Client: The target is small ribosomal subunit protein uS7 from Buchnera aphidicola subsp. Baizongia pistaciae.

Target sequence: MPRRRGIGHRKILSDPKFSSEMVAKLINIIMVDGKKSIAEEIVYQALTMLAKKIGKPELEVLELALENVRPTVEVKSRRVGGSTYQVPIEVRPVRRHALAMRWIVHSARKRIDKSMIIRLSNELSDAIENKGSAVKKREDVHRMAEANKAFAHYRW

Starting minibinder: SAFERFKARVLARVAKFREQIKGFSPKEQRILERIFSKIEELANEGKDENEPPIISFLAMALVLIEYVEKGEEYEGFVRQLASGLDDENLLDQ

The two are predicted to dock like this:
């Protein structure tokens, strides 16, 4: 009975500045090569910049941005008899948060701004306005899921 | 059958749309042609066992056509569709 317990459900510790599990998750997603202090600086400065721009507290602006990126449905690929199915499924709440943050970070990295601080702040700002690449990703995911849901009841 | 009518309608729509993409860039033509060719290949394989998978891909073909006709950015949708078709090299060119 080999131990496989380094992965699974474990409590996400709050970040030291905001005491927020959401901020801690975002820091972990941004972190490269275990360099947590650099990731913390990027996240904290981006949120402060965004909060100043929007005129709202850092945690509030983060939640506003994530709300527009979190998906509720997606497709899961399933292989049966050599054919691949696209099965629409409801996204679990924990996964909704994870996907939204991943899409924000991935989209920010593709931006042409000078620093990751600016790239992350601008992507979050766009998400608050329901635009930007992360929101577009959610829209694409939802359209694919809806297309498959609309035809799931079609009996041949 | 309802499936055969739906399949025939979608494939006819795809064939008409393929004439439109001949004016697109070589990269866009390769990507769109590869996707539609793969869907057509799947549609022409056995019917009863594969009907659920192919109806899904036929539905997604219609959505992709809509993206392109409306001038919407479609690379993200194409990546998702290509992943479902097991064609991970689709966008590497």
């Amino acid at each position: 009975m080999p131990r496989r317990r380094g992965i699974g459900h474990r409590k996400i510790l709050s970040d030291p500045k905001f005491s927020s599990e959401m901020v801690a998750k975002l820091i972990n997603i941004i972190m490269v090569d275990g360099k947590k202090s650099i990731a913390e600086e990027i996240v904290y400065q981006a949120l402060t910049m965004l909060a100043k721009k929007i005129g709202k507290p850092e945690l509030e602006v983060l939640e506003l941005a994530l709300e527009n990126v979190r998906p509720t449905v997606e497709v899961k690929s399933r292989r049966v008899g050599g054919s691949t199915y696209q099965v629409p499924i409801e996204v679990r709440p924990v996964r909704r948060h994870a996907l939204a943050m991943r899409w924000i970070v991935h989209s920010a990295r593709k931006r042409i701004d000078k620093s990751m601080i600016i790239r992350l702040s601008n992507e979050l700002s766009d998400a608050i306005e329901n635009k930007g690449s992360a929101v577009k990703k959610r829209e694409d995911v939802h359209r694919m899921a809806e297309a498959n849901k609309a035809f799931a009841h079609y009996r041949w | 059958s309802a499936f055969e009518r739906f399949k025939a309608r979608v494939l006819a729509r795809v064939a008409k749309f393929r004439e439109q993409i001949k004016g697109f860039s070589p990269k866009e033509q390769r990507i769109l042609e590869r996707i539609f060719s793969k869907i057509e290949e799947l549609a022409n394989e056995g019917k009863d066992e594969n009907e659920p998978p192919i109806i899904s891909f036929l539905a997604m073909a219609l959505v992709l056509i809509e993206y392109v006709e409306k001038g919407e950015e479609y690379e993200g949708f194409v990546r998702q569709l290509a992943s479902g078709l097991d064609d991970e090299n689709l966008l590497d060119q």

All structures and binding outcomes here are computed predictions, not measurements.

Rate Y67F in the binder as positive, negative, or null for affinity.

Consultant: Strongly negative, the prediction says. Tyr67, in the binder's third helix, hydrogen-bonds to the target's Asp140 and Arg143 and lies against that arginine. Phenylalanine keeps the ring but lacks the hydroxyl, and the variant cannot be placed reliably on the target. A ring with no polar tip may suit this charged patch poorly.

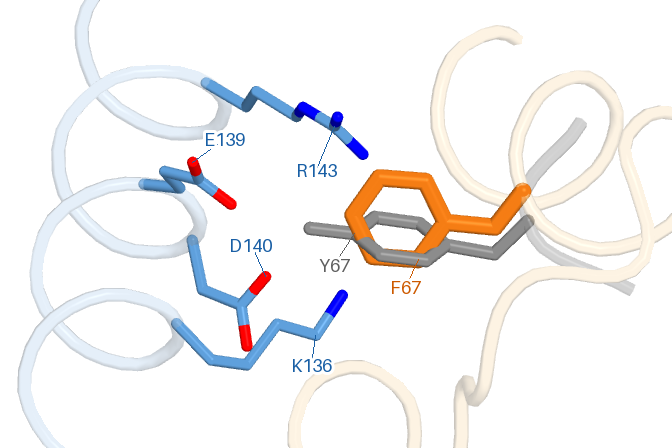
Y67F near target Asp140 and Arg143, with the old side chain gray, the new one orange and target residues blue. Here and below, any dashes link polar atoms that lie close in one sampled model; the text follows the consensus of the predictions, so the two can differ.

Client: Characterise the effect of Y67M on binding.

Consultant: Neutral: predicted binding is about the same. Methionine also gives up the hydrogen bonds, so their loss alone cannot explain the phenylalanine result. Met67 still rests against Arg143, and binder Phe77 gains contact with target Asp140. Perhaps a flexible chain adapts where a rigid ring cannot. Tyr67 stays.

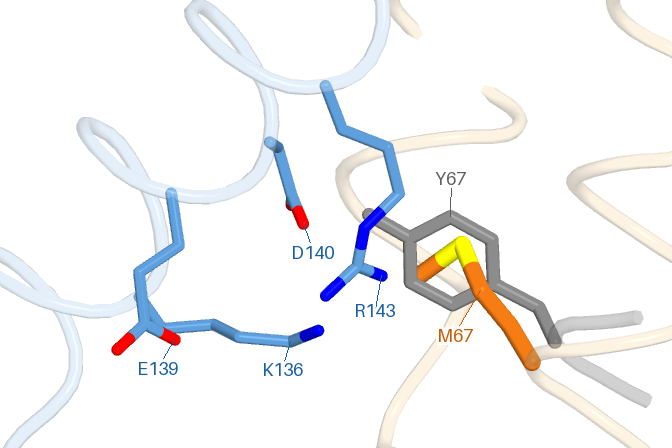
Y67M with target Asp140 and Arg143.

Client: Rate A2Y: helps, hurts, or neutral?

Consultant: Neutral, as modelled. Ala2, at the start of the binder's first helix, makes a backbone hydrogen bond to target Tyr154. Tyrosine finds no lasting contact, which suggests that bond matters little. The change is not kept.

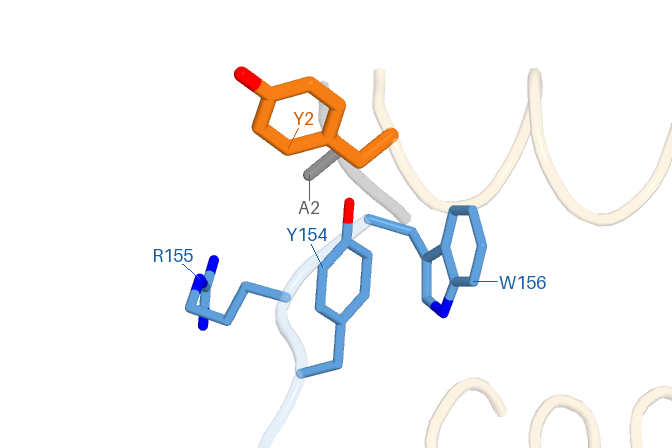
A2Y near target Tyr154, Arg155 and Trp156.

Client: If you tried E49Y, Y67R and D86N together, what would you anticipate?

Consultant: A steep decline in predicted binding. In the working design, third-helix Glu49 only grazes target Gly81 and Tyr85, while Asp86, in a binder loop, forms a salt bridge with target Arg79 and a hydrogen bond to Thr84. Asparagine removes that charge, and Arg67 would bring a positive charge near target Arg143. Either could hurt, but the variant has no dependable placement, and the changes cannot be separated.

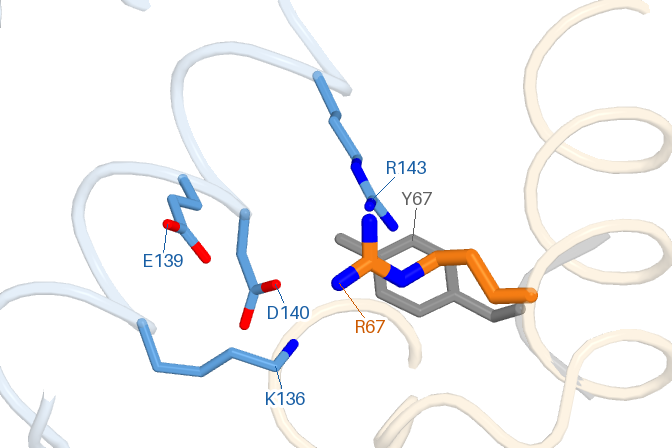
Y67R near target Asp140 and Arg143, with the variant overlaid on the earlier design's pose.

Client: Say whether combining F6L, A59K and E73D raises binding.

Consultant: It doesn't; it is predicted to lower it. The binder's first-helix Phe6 and third-helix Ala59 both touch target Phe151, and its loop residue Glu73 makes a backbone hydrogen bond to target Lys136. How the variant would sit is uncertain. A long, charged lysine may fit badly where alanine meets an aromatic ring, though no change is tested alone here.

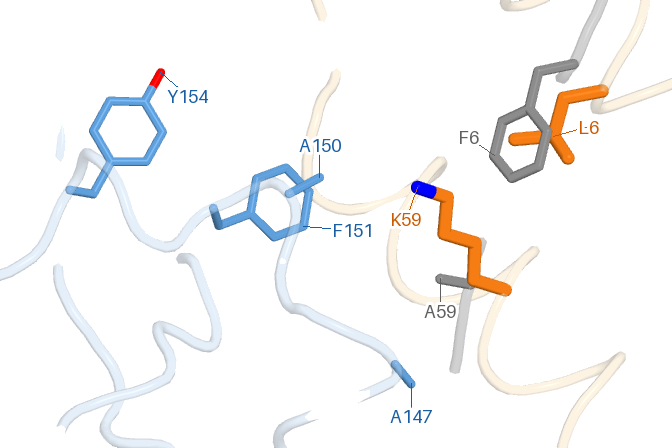
A59K and F6L near target Ala147, Ala150, Phe151 and Tyr154.

Client: Is Q80L positive, negative, or null for affinity?

Consultant: Strongly positive, most likely. Gln80, in the binder's fourth helix, lies against the target's Val141 and Met144. Leucine keeps those contacts and reaches Asp140, while binder Pro52 picks up target Tyr154. A nonpolar side chain probably suits this greasy helical surface better than an amide that needs hydrogen-bond partners. This becomes the working design.

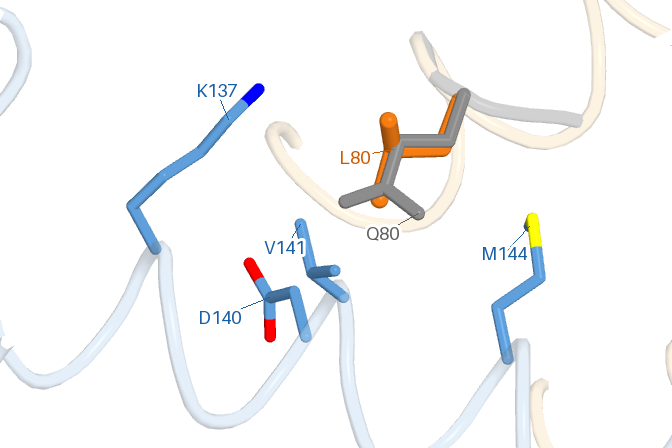
Q80L with target Lys137, Asp140, Val141 and Met144.

Client: Characterise the effect of S56N.

Consultant: Unfavourable: predicted binding suffers. Ser56, in the binder's third helix, hydrogen-bonds to target Asn148. The larger asparagine leans on that residue and bonds to its backbone. Binder Ala2 and Phe6 gain target Trp156 and binder Met60 gains Asn148, but Pro52 loses Tyr154. The contacts don't clearly explain the decline, and serine stays.

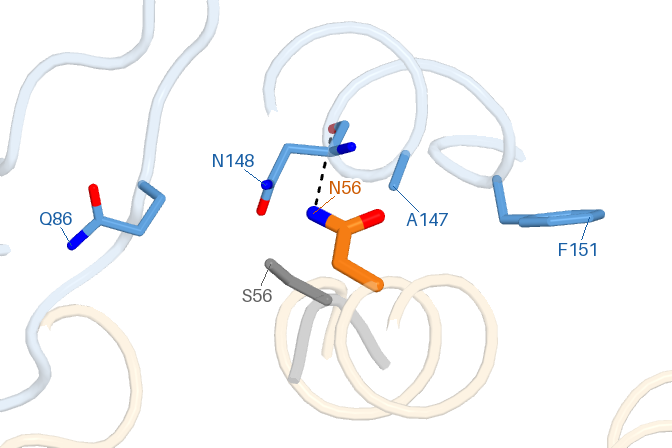
S56N with target Gln86, Ala147, Asn148 and Phe151.

Client: And S56M: helps, hurts, or neutral?

Consultant: Hurts, by the prediction. Methionine touches target Asn148 but cannot replace serine's hydrogen bond. Binder Phe6 gains target Tyr154 as Pro52 loses it, and the salt bridge from binder Asp86 to target Arg79 disappears. The site seems to prefer a polar partner for Asn148.

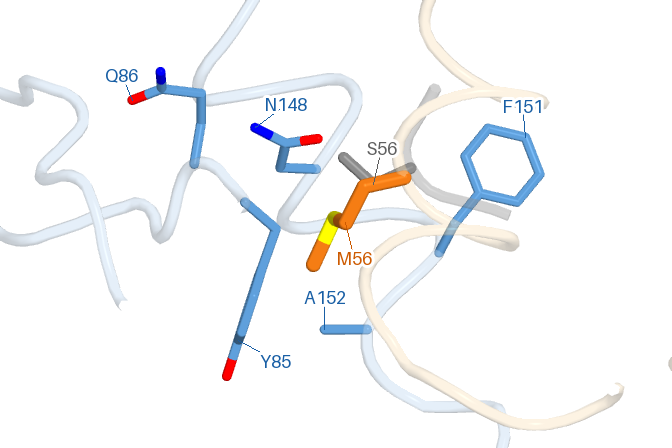
S56M with target Tyr85, Gln86 and Asn148.

Client: What would you anticipate from F57Y, E73S and L81F together?

Consultant: A decline in computed binding. Third-helix Phe57 only brushes target Thr84 and Gln86, whereas tyrosine hydrogen-bonds to the Thr84 backbone. Ser73 keeps the backbone bond to target Lys136. In the fourth helix, Phe81 skims target Met144 just as leucine does. The binder gains contacts with target Ser77 and Ser83, and Phe6 again replaces Pro52 at Tyr154. Nothing here singles out a cause, and none of the changes is kept.

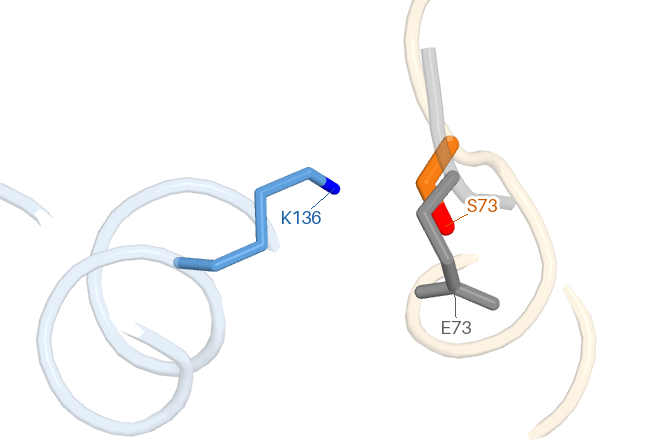
E73S beside target Lys136.

Client: Say whether L80I raises binding.

Consultant: It doesn't; modelled binding falls sharply. Isoleucine meets the same target residues as leucine, Asp140, Val141 and Met144, and Tyr154 again passes from binder Pro52 to Phe6. That hardly accounts for the drop. Isoleucine branches closer to the backbone, which may suit the helix or the surface less well. Leu80 stays.

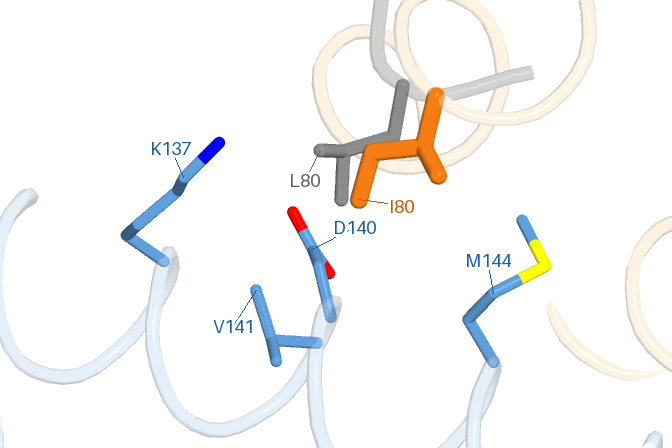
L80I with target Asp140, Val141 and Met144.

Client: Rate F77S as positive, negative, or null.

Consultant: Very negative, most likely. Phe77, in the binder's fourth helix, covers target Arg143 and Met144. With serine, no trustworthy bound arrangement emerges. A small polar group presumably cannot replace the ring's broad nonpolar contact, so Phe77 remains.

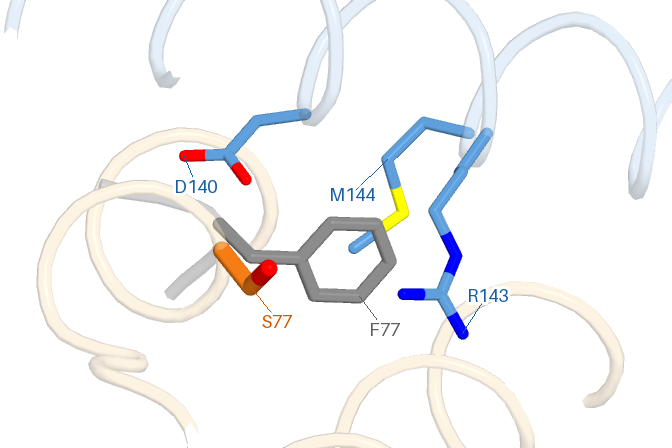
F77S near target Asp140, Arg143 and Met144.

Client: How would you characterise E51I?

Consultant: Favourable: binding is predicted to improve. In the working design, third-helix Glu51 has no consistent target contact, and neither does its replacement. Elsewhere, binder Arg9 gains target Trp156, Glu49 gains Val80 and Ser56 gains Tyr85, while Pro52 loses Tyr154. The benefit may be indirect, through how the binder settles. Ile51 joins the working design.

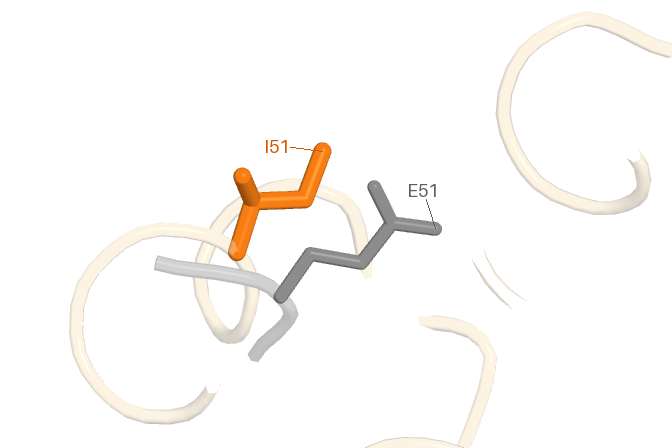
E51I, with no target residue near enough to be drawn.

Client: Does F57Y alone help, hurt, or stay neutral?

Consultant: It stays neutral in the prediction. Both rings merely graze target Thr84, so the hydroxyl appears to add little, and the earlier hydrogen bond does not recur. Binder Val10 gains target Trp156 without evident benefit. Phe57 stays.

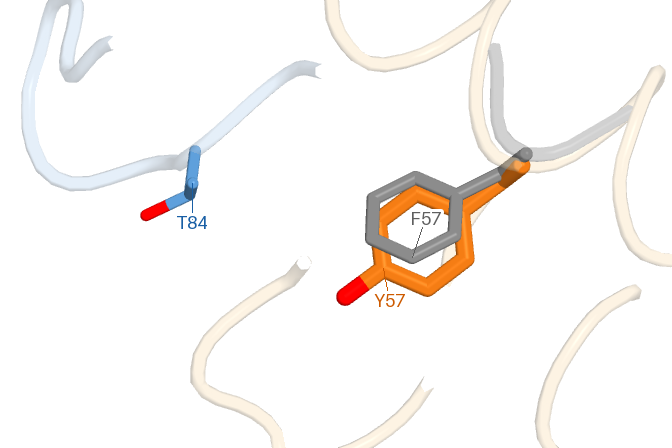
F57Y beside target Thr84.

Client: If you tried S56N, L62F and L81F together, what would you anticipate?

Consultant: An improvement in predicted binding. Asn56 keeps what serine now does, touching target Tyr85 and hydrogen-bonding to Asn148 and the Gln86 backbone. Third-helix Phe62 meets target Phe151, as leucine does. Where Leu81 only skims target Met144, Phe81 nestles against Val75, Gln86, Val141 and Met144, spanning strands and helix. Around them, binder Arg13, Ile55 and Phe57 gain contacts, while Pro52, Ala59 and Met60 lose some.

Better filling at position 81 is plausible, but no single change earns the credit. S56N hurts the earlier design's prediction, and L81F appears in a poorer combination, so context seems to matter. All three are carried forward.

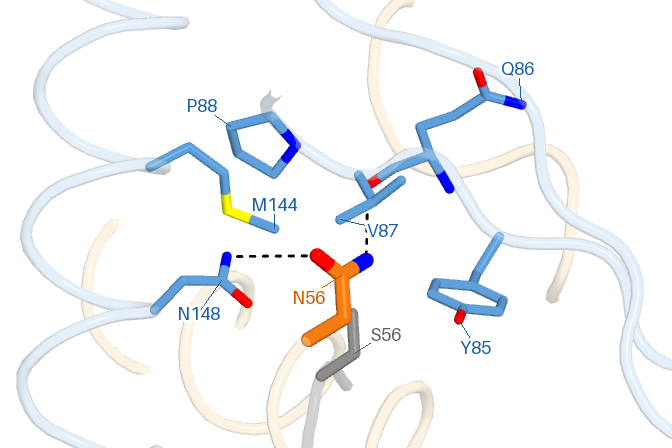
S56N with target Tyr85, Gln86, Met144 and Asn148.

Client: Say whether F6L alone raises binding.

Consultant: It doesn't; predicted binding is flat. Binder Phe6 lies against target Tyr154, and leucine touches Trp156 instead. Either nonpolar side chain seems acceptable beside these aromatic residues. Phe6 is retained.

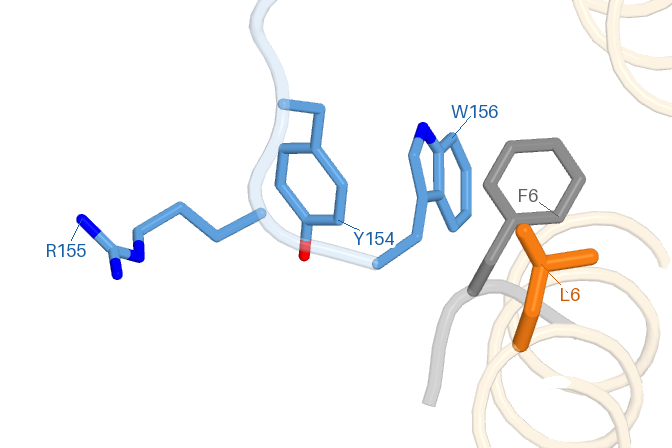
F6L with target Tyr154, Arg155 and Trp156.

Client: Rate R13K as positive, negative, or null.

Consultant: Null, most likely. Arg13, in the binder's first helix, rests against target Phe151 and Tyr154. Lysine keeps the charge but holds no stable contact, suggesting that those contacts contribute little. Arg13 stays.

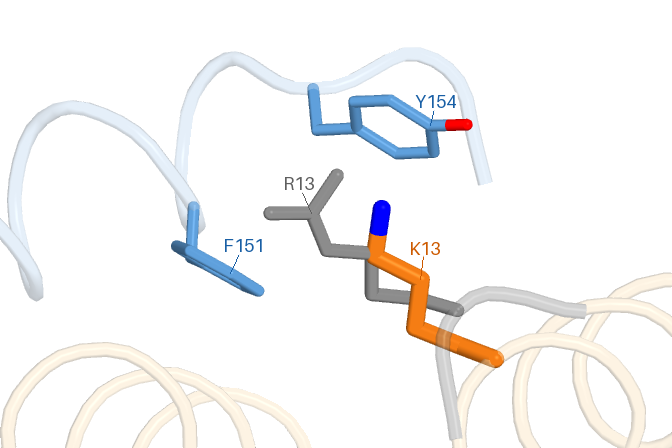
R13K near target Phe151 and Tyr154.

Client: Which design is best overall?

Consultant: The one carrying E51I, S56N, L62F, Q80L and L81F. Its predicted binding is far better than the start's, and its interface is modelled with confidence.

Final sequence: SAFERFKARVLARVAKFREQIKGFSPKEQRILERIFSKIEELANEGKDENIPPIINFLAMAFVLIEYVEKGEEYEGFVRLFASGLDDENLLDQ

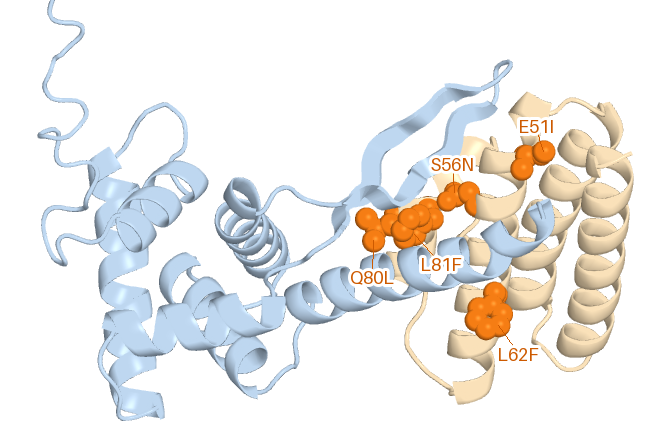
The whole final complex, with the target pale blue, the binder pale orange and side chains that differ from the start as orange spheres.

Client: What does this target want from a binder?

Consultant: The predictions favour nonpolar cover along the target helix from Lys137 to Met144. The clearest evidence is for a large ring at binder position 77 and leucine at 80, which in the final model lies against Lys137. Phe81 extends that cover to the target's strands, and Ile55, Leu58 and Phe62 surround target Phe151, though their individual worth is untested. Isoleucine is favoured over glutamate at 51, and ends up touching target Arg155.

Polar contacts complete the interface. Binder position 56 appears to need a hydrogen-bonding partner for target Asn148, with serine or asparagine depending on context. Tyr67 suits the target's Asp140 and Arg143, with methionine tolerated, and binder Glu72 pairs with that arginine. Positions 2, 6, 13 and 57 accept the substitutions tried singly.

The predictions argue against phenylalanine at 67, serine at 77, isoleucine at 80 and methionine at 56. They also suggest caution over positive charge at 59 or 67 and over neutralising Asp86, although those changes appear only in combinations.